# Nanobody replacements against a Caudoviricetes HTH DNA binding protein

Target, an HTH DNA binding protein from Caudoviricetes: MKEQLAECIRQWMLDNEMTQAEAAVFLETRQPRVNLIVNKKLDTISLGALVSYVELLGFKVKMEITQ

Starting nanobody, numbered sequentially along the chain: EVQLVESGGGLVQTGDSLRLSCAASGSTSGIDWWAWFRQAPGKQRELVARVYSSGGLRYADFAKVRFTISRDTAKQTVYLQMSSLRPEDTAVYYCAVQSNPWGYWGQGTQVTVSS

Backbone model:
């Protein structure tokens, strides 16, 4: 789940031709946090934070509980 | 694609008020939010205020009391009303729009506050 959200952010950056510093501004965070996201180093980044970033970009996050 | 044109910047004195405008054109029907950012010389660009299509608002701490973001959805225009301006508010002010999947920036408008 976290990896999918991070990939969404990474792909958004590529599509918009943004550097990590520029994306950090847009996401209201710091460049080191963006670096962690892009490199999938997600241990210290909560699921909630990643959902918040992805929703800020206008994506809809849908969670399913199956069984 | 969305195009953004800021206007309303200029040279003012400490204590003055100023209203910035940002007109959006193009494919504007899917905008998620409008925002104002600013960048002072040698500093990182920072959020001033954001308004979501839902009507939700977010202000930076320095802007909470002195600045107001608003929008006219019929004109596809977002405004920043600035009051009690200080020399520290001197910056290029940028309009930004997120319209999934694209983020857009305007060209910026200079605001200079003399002491």
């Amino acid at each position: 789940m976290k990896e999918q959200l991070a990939e969404c952010i990474r792909q958004w950056m590529l599509d918009n031709e943004m550097t990590q510093a520029e994306a950090a501004v847009f996401l209201e965070t710091r460049q080191p946090r963006v670096n962690l996201i892009v490199n999938k180093k997600l241990d210290t980044i909560s699921l909630g934070a990643l959902v918040s970033y992805v929703e800020l970009l206008g994506f809809k996050v849908k969670m399913e509980i199956t069984q | 694609e969305v195009q953004l044109v800021e206007s309303g910047g200029g040279l003012v004195q400490t204590g003055d008020s100023l209203r910035l405008s940002c007109a959006a054109s193009g494919s504007t029907s899917g905008i998620d939010w409008w925002a104002w950012f600013r960048q002072a010389p040698g500093k990182q660009r920072e959020l001033v205020a954001r308004v979501y299509s839902s009507g939700g608002l977010r202000y930076a701490d320095f802007a909470k009391v002195r600045f107001t973001i608003s929008r006219d959805t019929a004109k596809q225009t977002v405004y920043l009303q600035m009051s009690s301006l200080r020399p520290e508010d001197t910056a290029v002010y940028y309009c930004a729009v997120q319209s999934n999947p694209w983020g857009y920036w305007g060209q910026g408008t200079q605001v200079t506050v003399s002491s």

Nothing here was measured experimentally; all structures and binding effects were computed predictions.

## P101→L/W102→V/G103→P

With P101→L/W102→V/G103→P in CDR3, the variant ranked far higher than the start, which had no reliably predicted binding mode. The backbone of binder L101 hydrogen-bonded to target W12 and N16, and the leucine lay against target F59. Binder P103 rested on target W12, M18 and F26, while V102 only grazed target N16. Covering these nonpolar side chains probably helped, though no single replacement could be credited. This variant became the reference.

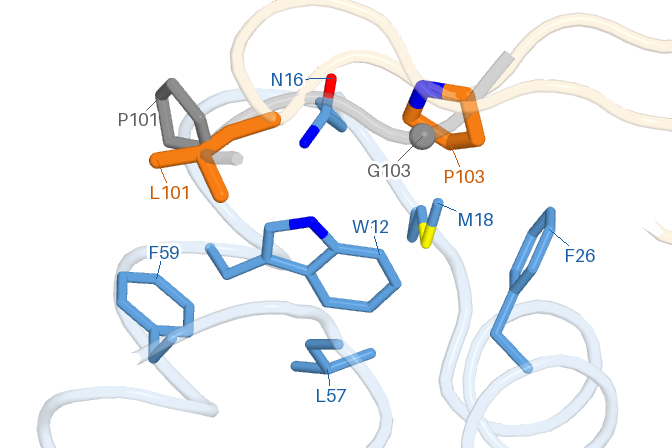
G103→P and P101→L near target W12, M18, F26 and F59, with old side chains gray, new ones orange and target residues blue. The close-ups each come from a single predicted structure, whose polar contacts are dashed; the text follows the consensus of the predictions, so the two can differ.

## R50→K/S53→D

The CDR2 pair R50→K/S53→D ranked higher than the reference. Lysine kept arginine's hydrogen bond to the target L56 backbone, but gave up another to the target F26 backbone and a salt bridge with target E28. Binder position 53 made no lasting contact either way, and binder Y52 lost its hydrogen bond and packing with target L56. These losses did not explain the gain. Both replacements were carried forward.

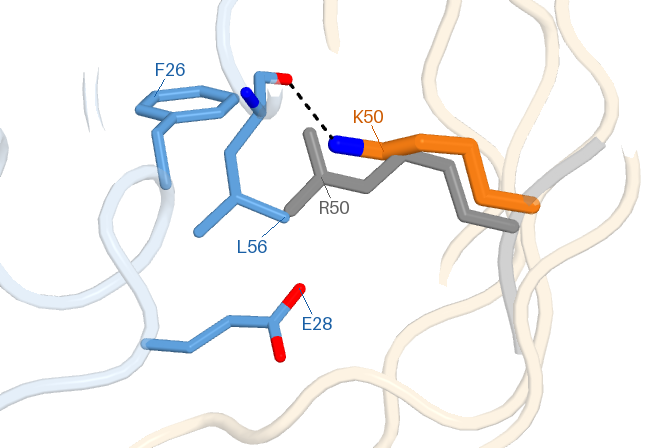
R50→K beside target F26, E28 and L56.

## Y52→F/Q98→S

Y52→F/Q98→S also ranked higher. Tyrosine had only brushed target E55, L56 and G58, whereas phenylalanine settled against L56, a suitable partner for a nonpolar ring. Serine dropped glutamine's hydrogen bond to the target L57 backbone. Elsewhere, binder W33 gained a hydrogen bond to the target L56 backbone, and binder L101 closed onto target G58, suggesting a snugger overall fit. The reference now included both replacements.

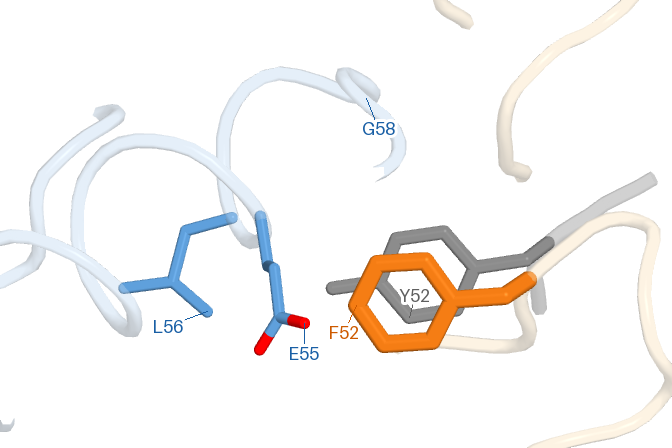
Y52→F beside target E55, L56 and G58.

## K50→G/S98→G/P103→D

K50→G/S98→G/P103→D ranked far lower, leaving the reference unchanged. No dependable complex was predicted. The glycines removed the lysine that bonded to target L56 and a serine that hardly reached target L57. Aspartate brought charge to where proline had covered target W12, M18 and F26, plausibly a poor match.

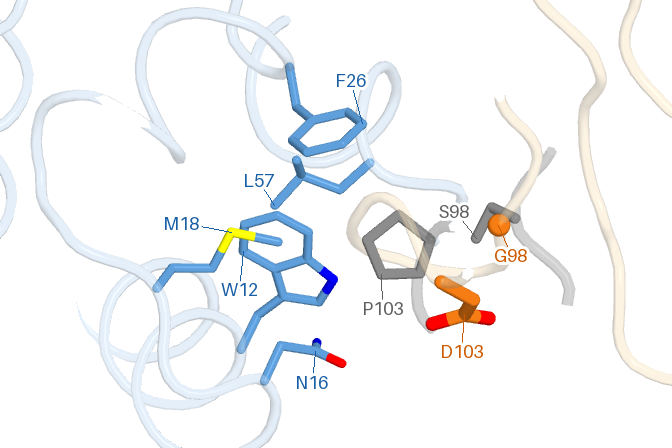
P103→D and S98→G overlaid on the reference pose, near target W12, M18, F26 and L57.

## K50→F/F52→R

The K50→F/F52→R variant ranked far lower and could not be placed with confidence. In the reference, target L56 took a backbone hydrogen bond from the lysine and a nonpolar contact from the phenylalanine. Reversing the positions of charge and ring probably spoiled both.

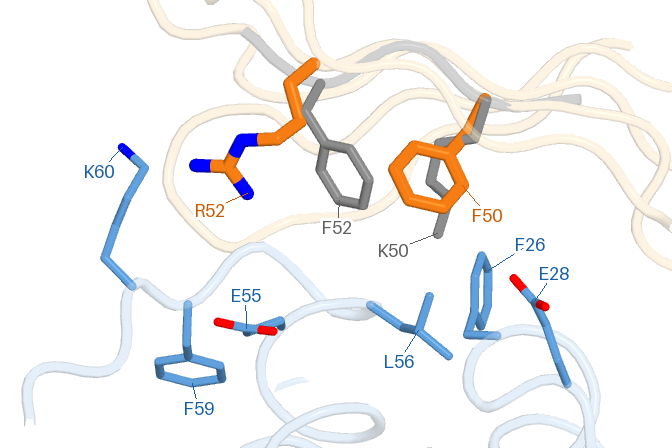
K50→F/F52→R superimposed on the reference pose, near target F26, E28, E55 and L56.

## D32→E/P103→T

D32→E/P103→T fell far below the reference, with no convincing pose. Binder D32 in CDR1 had merely skimmed target G58, and glutamate preserved its charge. Losing the proline ring from target W12, M18 and F26 seemed the likelier cause, though it was not isolated.

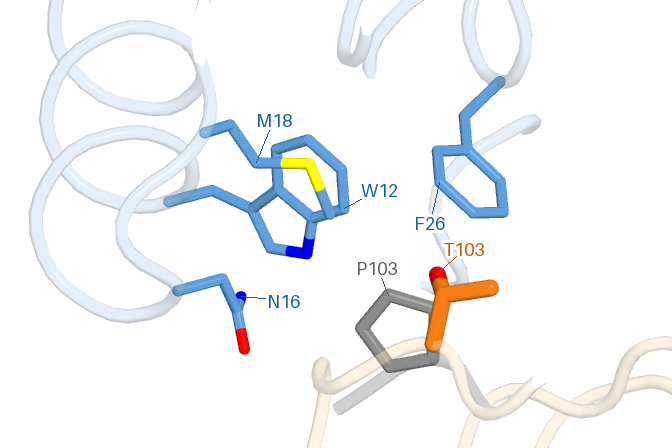
P103→T laid onto the reference pose, by target W12, N16, M18 and F26.

## D32→L/W33→M

A far lower rank followed D32→L/W33→M, and the binding mode became uncertain. Binder D32 had been peripheral, but W33 had leaned on target F26 and hydrogen-bonded to the backbone of target L56 and L57. Methionine has neither the broad ring nor the indole NH, which may account for the drop.

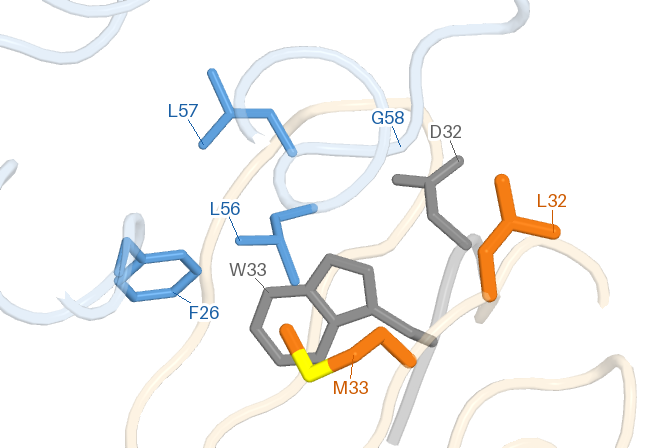
W33→M and D32→L with target F26, L56, L57 and G58.

## R58→K/L101→S

R58→K/L101→S ranked far lower and gave no trustworthy complex. Binder R58 had lain across target E28 and L56, forming a salt bridge with E28; lysine retained the charge but not the flat guanidinium group. Serine could in principle make leucine's backbone hydrogen bonds, but offered little to cover target G58 and F59. Either loss could have mattered.

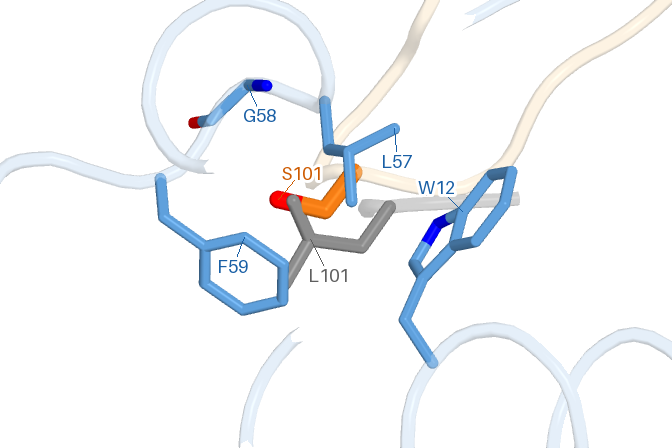
L101→S near target W12, L57, G58 and F59.

## R58→K/P103→K

Combining R58→K/P103→K put the variant far lower, without a reliable placement. Besides altering the partner of target E28, it substituted a flexible, charged chain for the compact ring on target W12, M18 and F26. Proline also restrains the backbone, so CDR3 may have lost shape as well as packing.

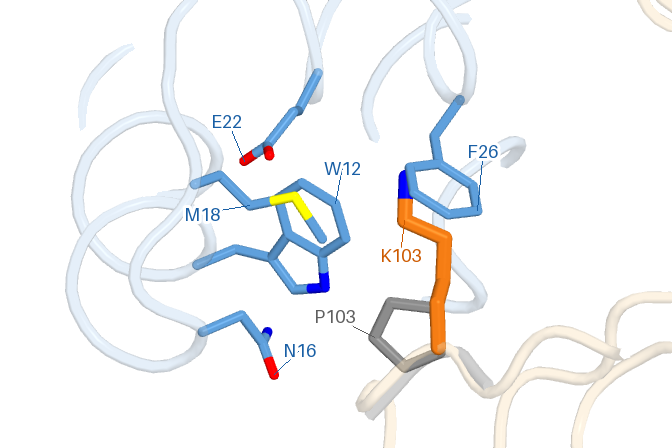
P103→K overlaid on the reference pose, near target W12, M18, E22 and F26.

## L101→D/P103→S

L101→D/P103→S ranked far lower, and its pose was unresolved. Both CDR3 side chains that had covered nonpolar target surface, around F59 and around W12, M18 and F26, became polar. The cost of stripping water from them, especially from aspartate, was a likely obstacle.

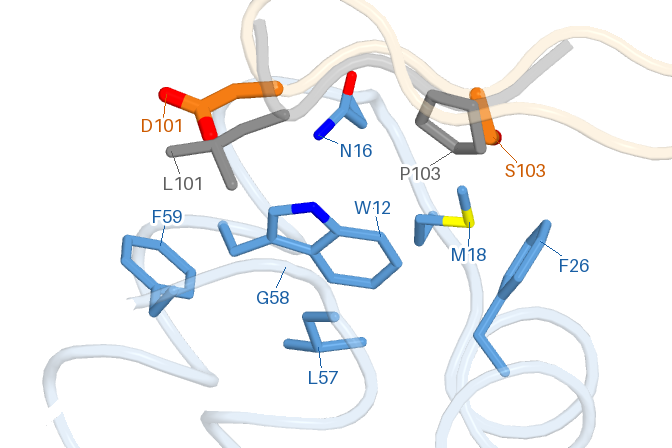
L101→D/P103→S laid onto the reference pose, by target W12, M18, F26 and F59.

## K50→R/R58→N

With K50→R/R58→N, the variant ranked far lower, although a pose was still predicted. Binder R50 kept the hydrogen bond to the target L56 backbone and formed a salt bridge with target E28. The short, neutral N58 scarcely reached either residue, losing arginine's packing and salt bridge. A bridge from binder position 50 apparently could not replace what R58 supplied.

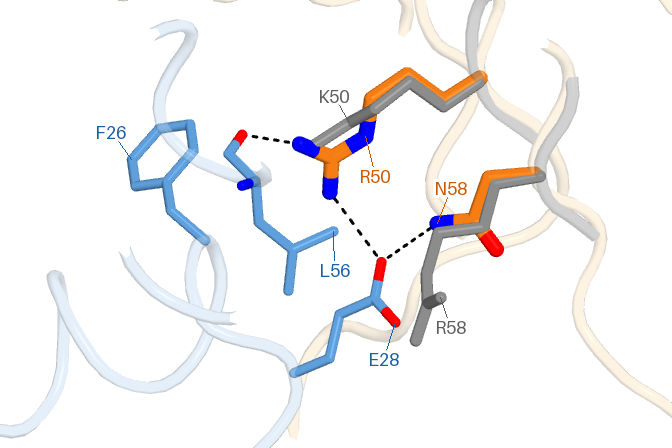
K50→R/R58→N with target F26, E28 and L56.

## K50→R/P103→A

K50→R/P103→A came out far lower, with no dependable binding mode. Arginine at binder position 50 had reached the target L56 backbone in earlier complexes, so suspicion fell mainly on alanine. Although nonpolar, it offered less surface to target W12, M18 and F26, and less rigidity than proline.

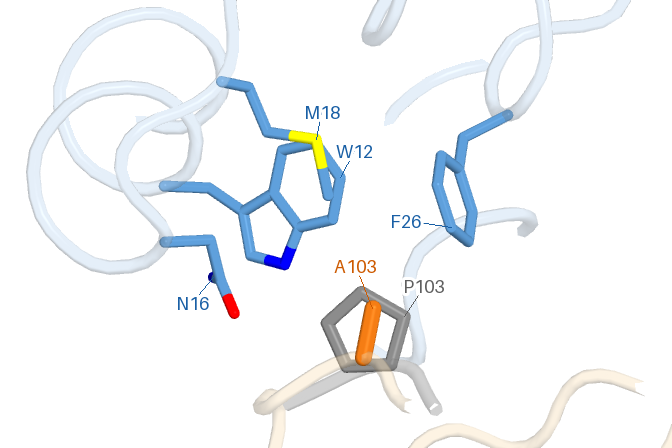
P103→A beside target W12, N16, M18 and F26.

## F52→Y/L101→I/P103→S

The triple replacement F52→Y/L101→I/P103→S ranked far lower and lacked a credible pose. It restored a hydroxyl to the ring beside target L56, moved the branch point of the side chain on target F59, and removed proline from the target W12 patch. The last was the sharpest chemical change, but the effects could not be separated.

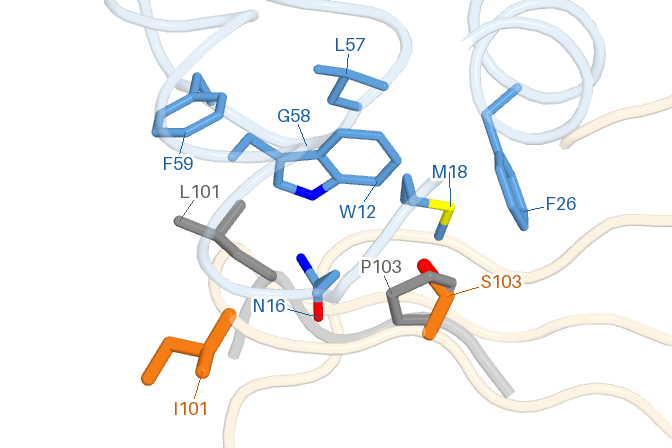
P103→S and L101→I superimposed on the reference pose, near target W12, M18, F26 and F59.

## F52→L/D53→L/L101→V

F52→L/D53→L/L101→V ranked far lower while retaining a pose. Binder L52 lost phenylalanine's contact with target L56, and position 53 stayed unengaged. Valine still lay on target G58 and F59 and kept the backbone hydrogen bond to target W12, but not the one to N16.

Binder W33 also lost its bond to target L57, and binder R58 its packing on target E28. New contacts from binder D32 to target G58 and binder K50 to target E28 apparently did not compensate.

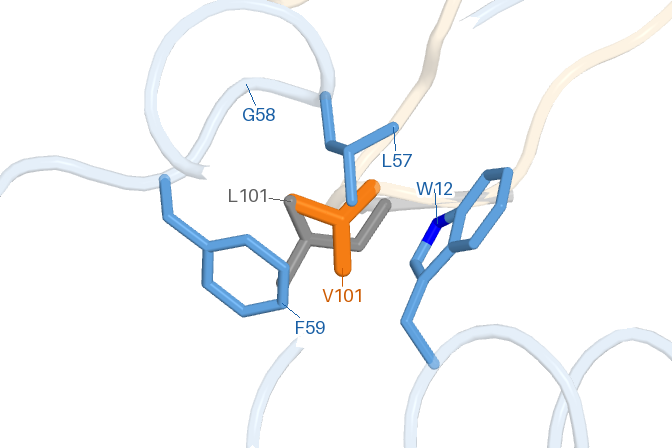
L101→V near target W12, L57, G58 and F59.

## F52→I/L101→M

F52→I/L101→M ranked lower than the reference. Methionine preserved both backbone hydrogen bonds and extended the packing from target G58 and F59 to W12 and L57. Isoleucine, however, made no persistent contact where phenylalanine had met target L56. The missing ring may have outweighed methionine's wider reach.

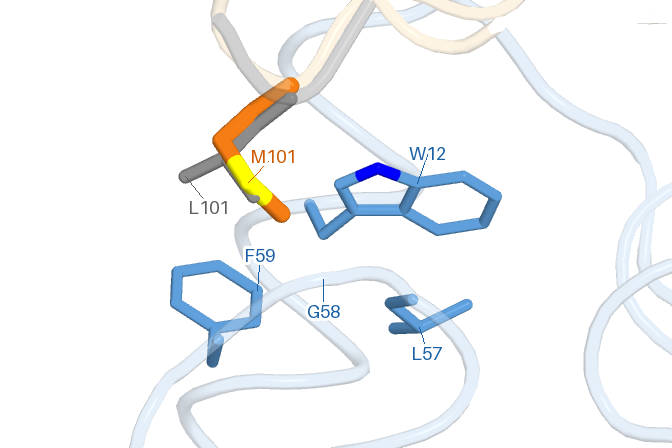
L101→M with target W12, L57, G58 and F59.

## K50→V/F52→W/L101→D

For K50→V/F52→W/L101→D the rank was far lower, and no reliable complex emerged. Valine could not supply lysine's hydrogen bond to target L56, tryptophan added bulk beside that residue, and aspartate brought charge toward target F59. Any of these might have disrupted the fit.

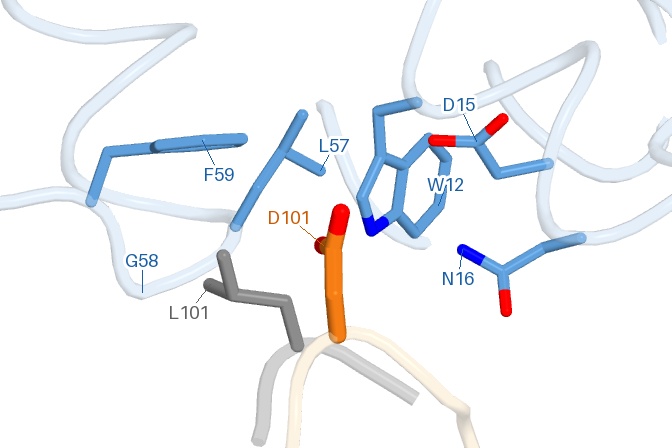
L101→D overlaid on the reference pose, near target W12, D15, N16 and F59.

## K50→R/L101→R

The K50→R/L101→R variant ranked lower. Binder R50 kept the bond to target L56 and added packing there, a hydrogen bond to the target F26 backbone and a salt bridge with target E28. Binder R101 retained leucine's backbone bonds and packing, presumably using its aliphatic stem for the latter. Binder D32 settled onto target G58, while binder W33 lost its bond to target L57. That loss, or charge near nonpolar surface, may have offset the added contacts.

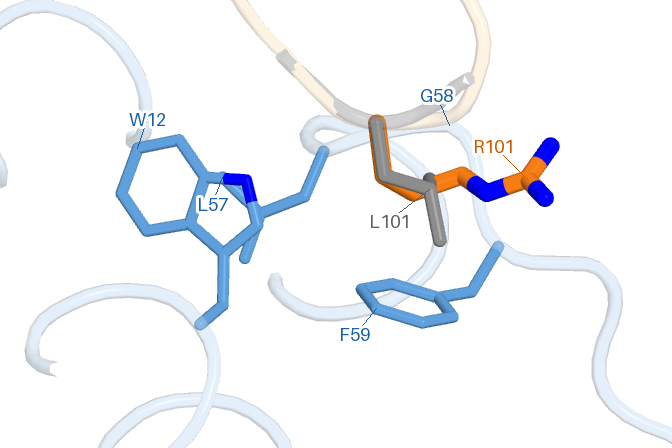
L101→R beside target W12, L57, G58 and F59.

## W33→L/R58→Y/L101→W

W33→L/R58→Y/L101→W ranked far lower, with no well-defined placement. Leucine removed the indole from the site bordered by target F26, L56 and L57, and tyrosine could not form a salt bridge with target E28. The new tryptophan may also have crowded target G58 and F59.

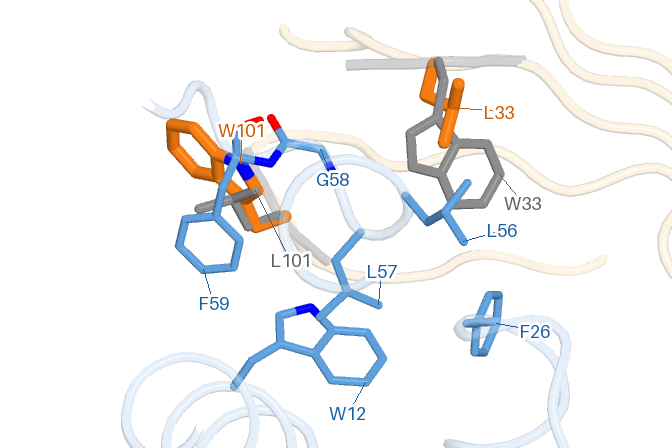
L101→W and W33→L laid onto the reference pose, near target W12, F26, L56 and F59.

## What the target wanted from a binder

The best design was the reference established by Y52→F/Q98→S. It carried R50→K/Y52→F/S53→D/Q98→S/P101→L/W102→V/G103→P, ranked far higher than the start and had a confidently predicted interface.

Final sequence: EVQLVESGGGLVQTGDSLRLSCAASGSTSGIDWWAWFRQAPGKQRELVAKVFDSGGLRYADFAKVRFTISRDTAKQTVYLQMSSLRPEDTAVYYCAVSSNLVPYWGQGTQVTVSS

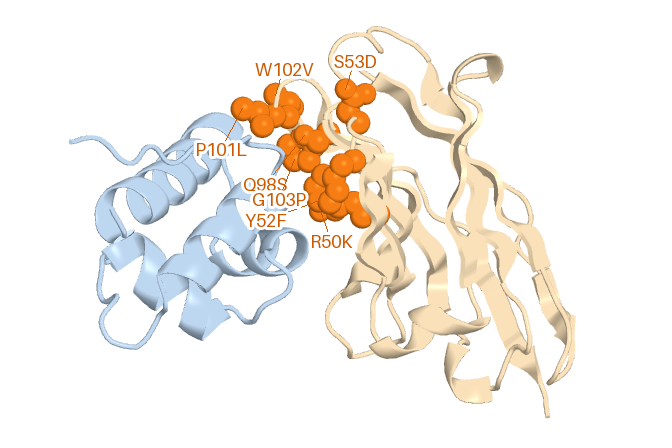
The final complex, with the target pale blue, the binder pale orange and side chains differing from the start as orange spheres.

In CDR3, the predictions favored a rigid, nonpolar proline at binder position 103, over target W12, M18 and F26. Every variant that replaced it lost its pose, though each carried other replacements too. At binder position 101 they favored leucine against target G58 and F59, with its backbone bonded to target W12 and N16. Methionine and arginine kept those contacts, but in lower-ranked variants.

Around target L56, the preferred binder residues were W33 for aromatic packing and hydrogen bonds to the target backbone, K50 as another donor, F52 as a nonpolar ring, and R58 for packing and the salt bridge to target E28. The unvaried framework completed the interface: F37 and R45 met target V25, W105 covered target V25 and F26, L47 lay on target E28, and Q44 bonded to the target T29 backbone.

The predictions disfavored variants that put small polar or acidic residues at binder position 101, removed the rings at 33, 52 or 103, or gave up R58. Additional contacts alone did not ensure a higher rank.